Researcher: The target is a NUDIX domain-containing protein from unclassified Caldilineaceae, possibly just one domain of it.

Target sequence: MARLRYVTGGGVVVCMDQVVLLDRPSRQEIRLPKGHVEPGEEPEVAARRETAEETGFADLRLLAGLGVQTVKFEYLNKRVRRTEHWFLYQLGSAVRQGRPPEDERQFRTMWRPWALARDLLTFEAERRILAEAILVWRKLQARA

Starting minibinder: MLAELIRRALRGVSDEDADANFPFYAAAILRSPEGRGISPAEFYRVYDEVMAERRRERERAAR

This is the structural model for those sequences.
Amino acid sequence: MARLRYVTGGGVVVCMDQVVLLDRPSRQEIRLPKGHVEPGEEPEVAARRETAEETGFADLRLLAGLGVQTVKFEYLNKRVRRTEHWFLYQLGSAVRQGRPPEDERQFRTMWRPWALARDLLTFEAERRILAEAILVWRKLQARA
Amino acid sequence: MLAELIRRALRGVSDEDADANFPFYAAAILRSPEGRGISPAEFYRVYDEVMAERRRERERAAR
């Protein structure tokens, strides 16, 4: 069986106790923004780029790294190992930039409060990331 | 009151657009004179109630 390994960067973006999610109706999935880390690209740079492309929100102010997790699954007779780097961002500007047409067709963006967002996420691995993000964000807000 | 302020800000705005552009509408409301001093938690609670009401009204109208 063929093997596939790749690295992604993804973002949890916060505004006023809300986080942005991506609704992908074609696969009946609700996800966090993420995409491939390109050769030579830093994971945090990939996370910013992919988050901006998929959501249109580009003014992202890094609050913290959320760690790395590995997701394993089978798809089309391949054993997939995906290494995911996650980052927590505070939204700066509410102004959205245009999204690539393929992202616009595939994803609808929606903002939800933390607890609801976690429950809506399709995949447990992303629910765990959001649970960590909630804790980190609340600690940072308490120090402010 | 905050609920009426939110309803006015979202007049003619679809639920889908409101969901996608929450930061824009929230910022516009909270910058207004009537929105000053409202905490994010209070804003979201009332916002959620307004959106739930809109969904119920839409469901009744679709009968």
């Amino acid at each position: 069986m063929a093997r596939l390994r790749y690295v992604t960067g993804g973002g949890v973006v916060v505004c006023m106790d809300q986080v942005v999610l991506l609704d992908r109706p074609s696969r009946q999935e609700i996800r966090l923004p993420k995409g491939h880390v390109e050769p030579g690209e830093e994971p945090e740079v990939a996370a910013r780029r992919e988050t901006a492309e998929e959501t249109g929100f580009a003014d992202l102010r890094l609050l913290a790294g959320l760690g790395v997790q590995t997701v394993k699954f089978e798809y089309l007779n391949k054993r997939v190992r995906r290494t995911e780097h996650w980052f927590l961002y505070q939204l700066g500007s509410a102004v959205r930039q245009g999204r690539p047409p393929e992202d616009e067709r595939q994803f609808r963006t929606m903002w939800r409060p933390w607890a609801l967002a976690r429950d809506l996420l399709t995949f447990e691995a992303e629910r765990r990331i959001l649970a960590e993000a909630i804790l980190v964000w609340r600690k940072l807000q308490a120090r402010a | 009151m905050l609920a009426e302020l939110i309803r006015r800000a979202l007049r003619g705005v679809s639920d889908e657009d409101a969901d996608a552009n929450f930061p824009f509408y929230a910022a516009a409301i909270l910058r207004s004179p009537e929105g000053r001093g409202i905490s994010p938690a209070e804003f979201y609670r009332v916002y959620d109630e307004v959106m739930a009401e809109r969904r119920r009204e839409r469901e009744r109208a679709a009968r």

Modeller: All structures and outcomes here are computed, and none has been confirmed by experiment.

Researcher: I'm worried that F22R/F24L might wreck binding. Should I be?

Modeller: Yes, binding is predicted to worsen, so the start remains the running best. In the binder's second helix, F22 rests against target Q18 and W111, while F24 only grazes target A94. The variant has no reliable placement on the target. Trading an aromatic ring for a charge beside W111 is a plausible cause, though the two changes cannot be separated.

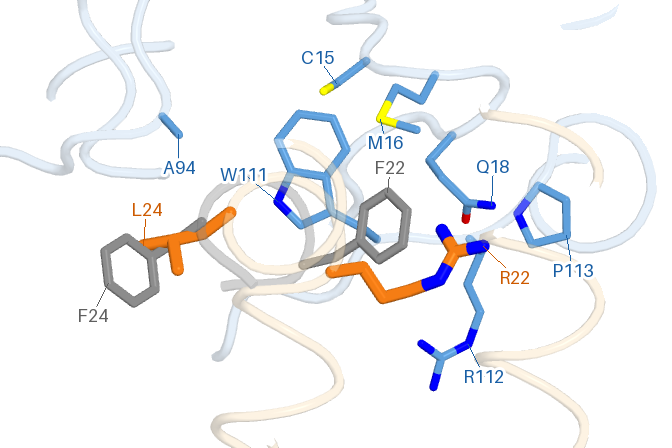
F22R/F24L laid onto the earlier pose near target Q18, A94 and W111, with old side chains gray, new ones orange and target residues blue. Only one of the repeated predictions is pictured each time, with dashes for its possible hydrogen bonds; a bond that most other predictions lack is treated as absent in the text.

Researcher: Following A20I, how does the binder compare with the running best?

Modeller: It is predicted to bind worse, and the change is dropped. Binder A20, also in the second helix, makes a backbone hydrogen bond to target W111. With isoleucine, the binding position becomes uncertain. A branched side chain probably needs more room than this close approach allows.

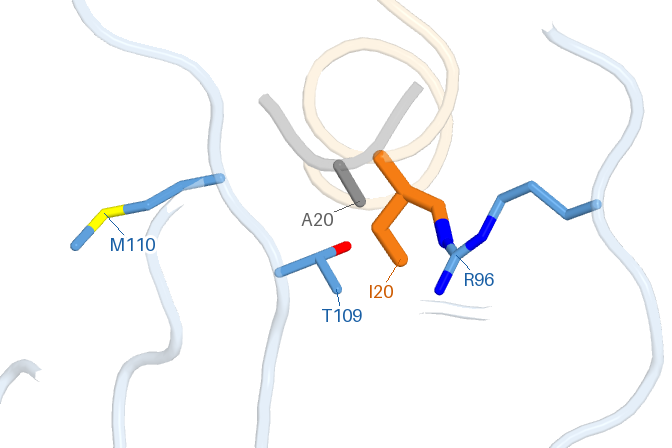
A20I with target R96, T109 and M110.

Researcher: Is E16W/A20F favourable or unfavourable for binding?

Modeller: Strongly unfavourable in the prediction, so we keep the start. Binder E16 forms a salt bridge with target R108, which tryptophan cannot replace, and phenylalanine puts still more bulk at position 20. Either could be why no convincing complex emerges.

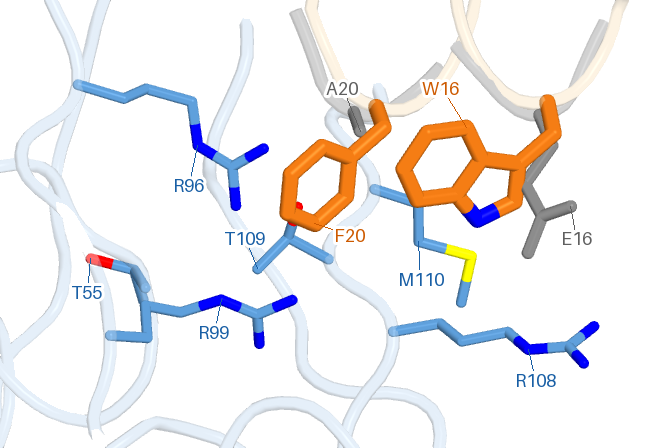
E16W/A20F laid onto the earlier pose near target R96, R108, T109 and M110.

Researcher: Does D19S/Y44D leave the target bound more firmly?

Modeller: Yes, more firmly by prediction, and it becomes the running best. Binder position 19 gives up packing on target M110 and a salt bridge with R112, but keeps its backbone-to-backbone hydrogen bond with W111. In the third helix, Y44 lay against target Q18 and P113. D44 instead contacts target M16 and D17 and hydrogen bonds to the D17 backbone. That bond may outweigh having like charges close together, but neither change is tested alone.

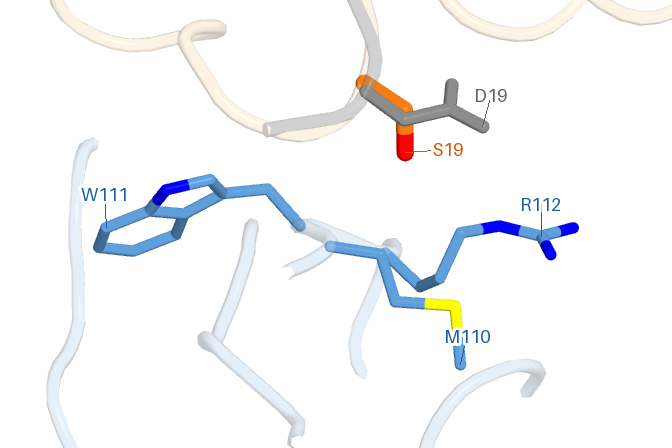
D19S with target M110, W111 and R112.

Researcher: Summarise what A20S/A26L does to binding.

Modeller: Predicted binding is reduced, and neither change is kept. Binder A20 only brushes the target in the running best, whereas S20 makes a backbone hydrogen bond to target T109. L26 turns alanine's faint contact with target M16 into real packing, but binder L30 loses its hold on that methionine. The leucine may simply displace an existing contact.

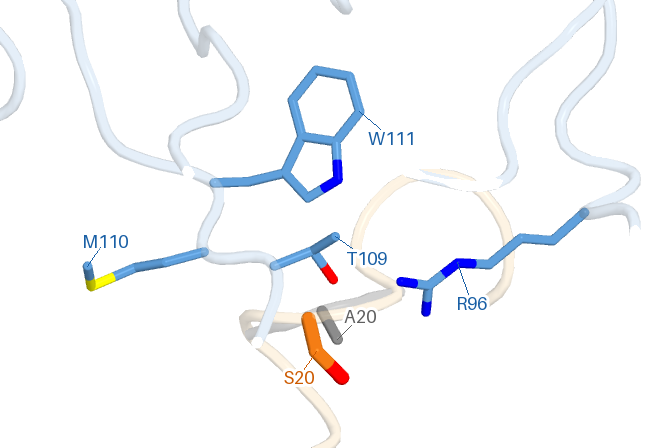
A20S with target R96, T109, M110 and W111.

Researcher: Should I worry about F24V?

Modeller: No, it is expected to enhance binding, and it joins the running best. Valine, like phenylalanine, makes only glancing contact with target A94, so the local contacts don't explain the gain. Binder A20 acquires a backbone hydrogen bond to target T109, which suggests that the smaller side chain lets the helix settle differently.

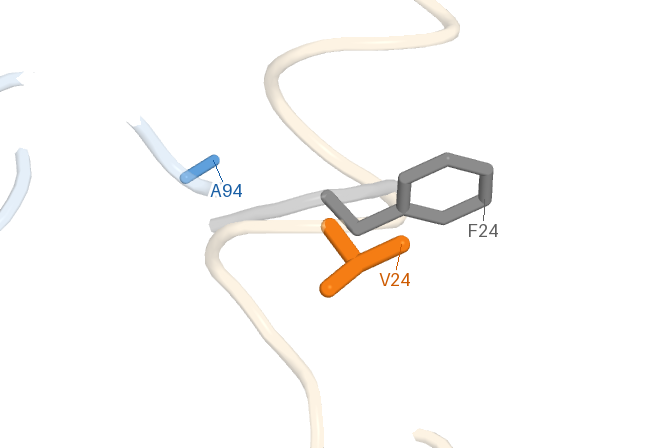
F24V with target A94.

Researcher: How does S19D/D44S compare with the running best?

Modeller: It is predicted to bind better, and both changes carry forward. Binder D19 again packs on target M110 and forms a salt bridge with R112, where serine offered a hydrogen bond. S44 removes the negative charge beside target D17 and hydrogen bonds to Q18. Elsewhere, binder V24 settles against target A94 and A20 moves its backbone bond from target T109 to W111, while binder E16 and N21 lose their links to target R108 and R96. Relief of charge repulsion may contribute, though the credit belongs to the pair.

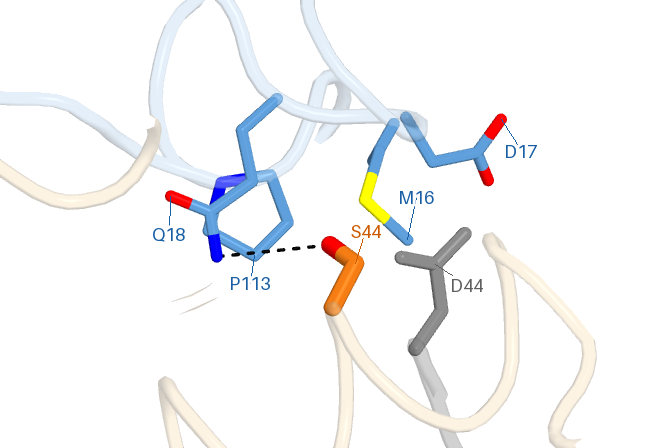
D44S with target M16, D17, Q18 and P113.

Researcher: Would you call D19V/S44W favourable or unfavourable?

Modeller: Very unfavourable, as modelled, and it is discarded. Binder V19 keeps the contacts with target M110 and W111 but cannot pair with R112. W44 lies against target Q18 and P113, much as tyrosine did, and gives up serine's hydrogen bonding. Binder E16 and N21 regain their partners, while V24 and D48 lose packing on target A94 and P113. I suspect a large ring suits this polar spot poorly, but valine may share the blame.

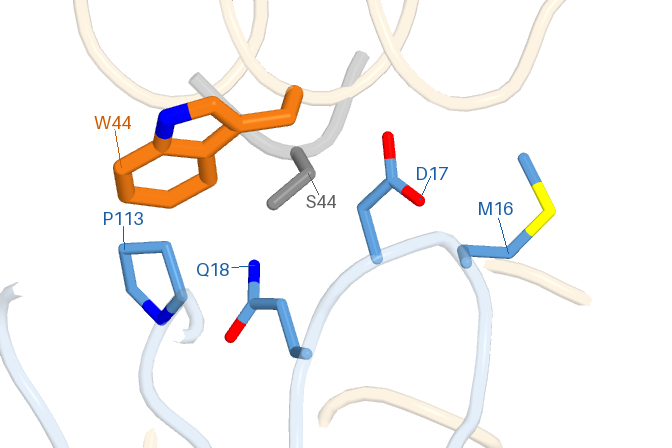
S44W with target M16, D17, Q18 and P113.

Researcher: I'm curious whether P23Q/L30S holds the target more firmly.

Modeller: No, much less firmly in the prediction, so the running best stands. Binder P23 nestles among target C15, F57, L91, A94 and W111, and L30 covers target M16. Both changes put polar groups against hydrophobic surface, which probably explains why the variant finds no dependable position.

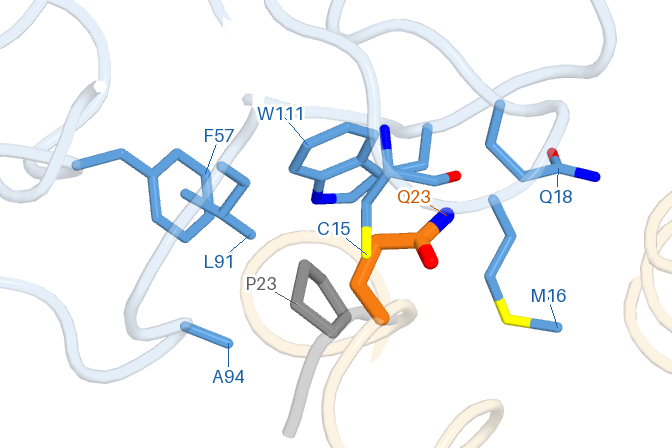
P23Q with target C15, F57, L91, A94 and W111.

Researcher: What is the binding consequence of A41K/Y47H?

Modeller: Weaker predicted binding, so both are left behind. These third-helix binder positions only skim target D17 and Q18, respectively, before and after. Lysine might have paired with D17, but no salt bridge appears. The contacts don't account for the loss.

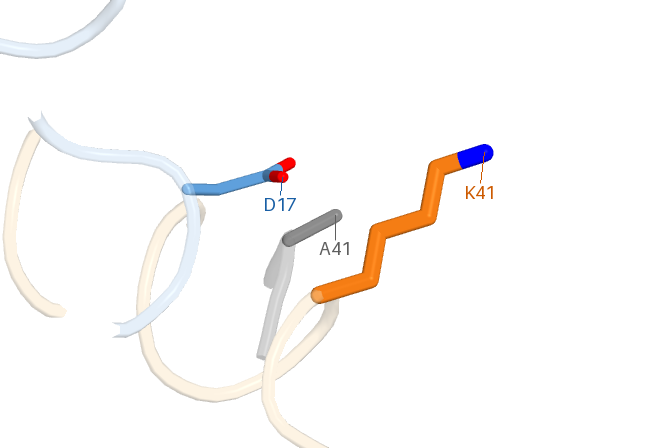
A41K with target D17.

Researcher: Could P23S/Y47D damage binding?

Modeller: Yes, it is predicted to worsen sharply, and is not kept. The complex can no longer be modelled with confidence. Binder Y47 had little contact with target Q18, so I suspect the loss of P23, whose nonpolar ring fits the hydrophobic patch. An effect of the new aspartate cannot be excluded.

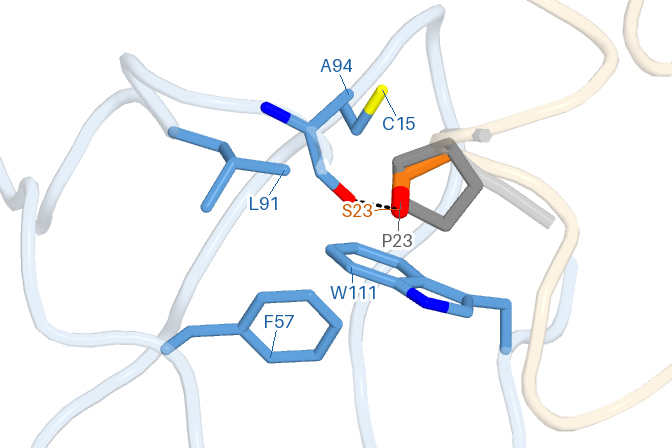
P23S with target C15, F57, L91, A94 and W111.

Researcher: With A61R, how does the binder measure up?

Modeller: It is expected to bind comparably, and the running best is unchanged. Position 61 lies near the end of the binder's third helix, where neither alanine nor arginine makes lasting contact with the target.

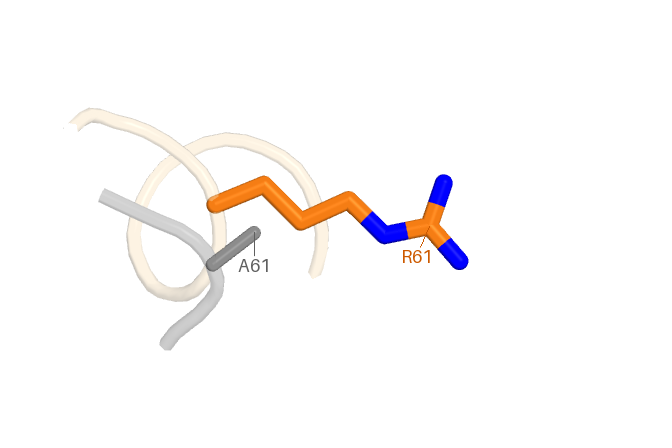
A61R, with no target residue close enough to be drawn.

Researcher: State whether D19A/S44N is favourable or unfavourable.

Modeller: Favourable, by prediction, and this is now the running best. Binder A19 loses the contacts with target M110 and R112 but retains the backbone bond to W111, so that salt bridge looks dispensable. N44 hydrogen bonds to both target Q18 and the M16 backbone, a role that suits an amide. Binder E16 recovers its salt bridge with target R108, A20 switches its backbone bond from target W111 to T109, and F22 loses packing on target C15. How the gain divides between the changes is unknown.

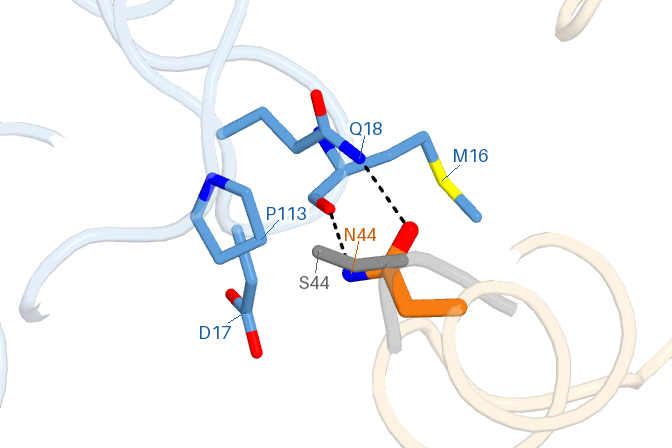
S44N with target M16, D17, Q18 and P113.

Researcher: Is the target bound more firmly with A20T?

Modeller: No, predicted binding is weaker, so alanine stays. Binder A20 reaches target T109 through its own backbone, while T20 hydrogen bonds to the T109 backbone. Binder V24 gains packing on target A94, but E16 no longer packs on target R108 and N21 loses its bond to target R96. As with isoleucine, phenylalanine and serine, extra size here may disturb the fit.

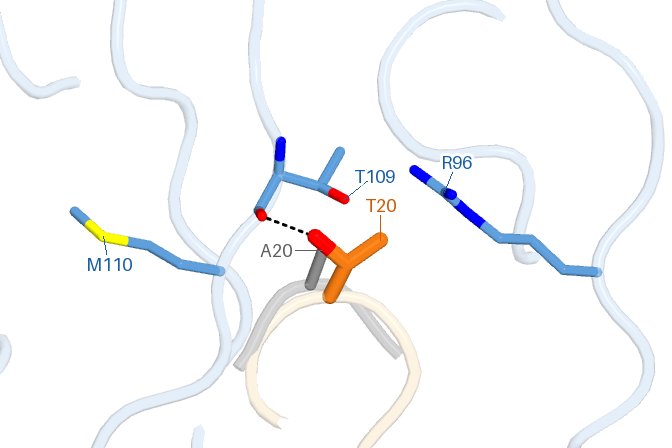
A20T with target R96, T109 and M110.

Researcher: Sum up the effect of F22Y/P40Q.

Modeller: Greatly reduced binding is predicted, and the pair is rejected. Binder F22 sits against target M16, Q18 and W111, and P40, in the third helix, against target M16 and D17. The variant yields no trustworthy arrangement. Both changes add polarity around the methionine, and either might spoil the packing.

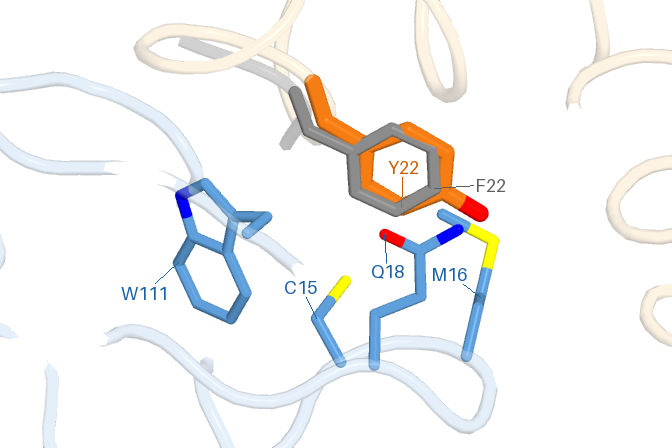
F22Y with target C15, M16, Q18 and W111.

Researcher: Should P23Y/L30P worry me?

Modeller: Yes, predicted binding falls steeply, and the running best holds. The binder again lacks a credible position on the target. Tyrosine may fit poorly where compact P23 sat, and proline at 30 removes the leucine that covered target M16 and could distort the helix.

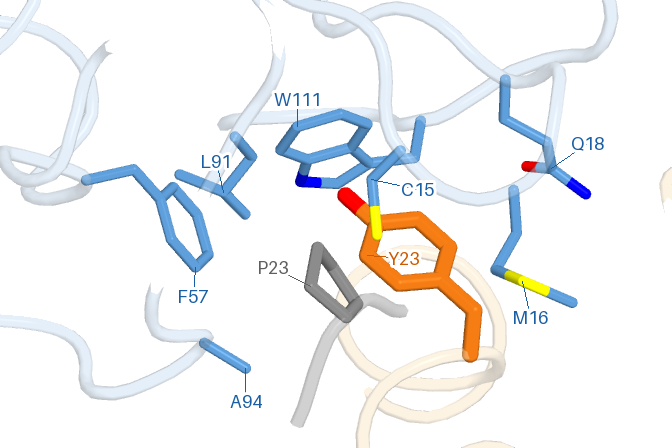
P23Y/L30P laid onto the earlier pose near target C15, M16, F57, L91 and W111.

Researcher: Which design is best overall?

Modeller: The one carrying D19A/F24V/Y44N relative to the start. It is predicted to bind far better, with a confidently modelled interface.

Final sequence: MLAELIRRALRGVSDEDAAANFPVYAAAILRSPEGRGISPAEFNRVYDEVMAERRRERERAAR

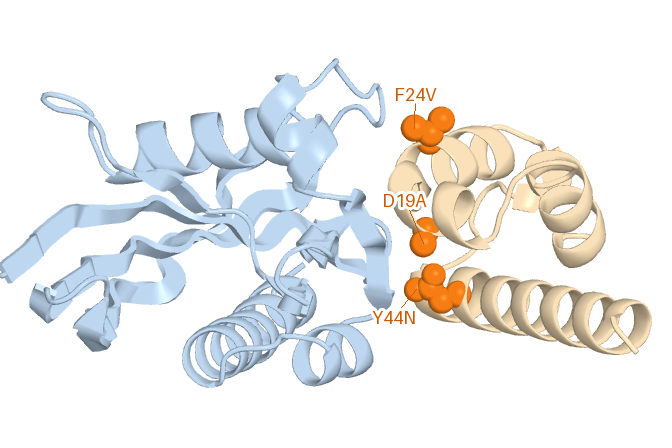
The whole final complex, with the target pale blue, the binder pale orange and side chains that differ from the start as orange spheres.

Researcher: What does this target want from a binder?

Modeller: The predictions favor a nonpolar centre, with binder P23 among target C15, F57, L91, A94 and W111, F22 against target W111, and L30, P40 and F43 around target M16. Replacements at 22, 23, 30 and 40 all fare worse, although always in paired changes.

Along the target's strand, they favor alanine at binder positions 19 and 20, whose backbones bond to target W111 and T109. Nearby, binder E16 pairs with target R108 and N21 bonds to target R96. Valine is preferred to phenylalanine at binder position 24, and position 44 appears to suit a modest, neutral hydrogen-bonding side chain, such as asparagine, facing target Q18 and the M16 backbone.

They argue against anything larger than alanine at binder position 20 and, more tentatively, against polar replacements in the centre and a large ring or negative charge at 44.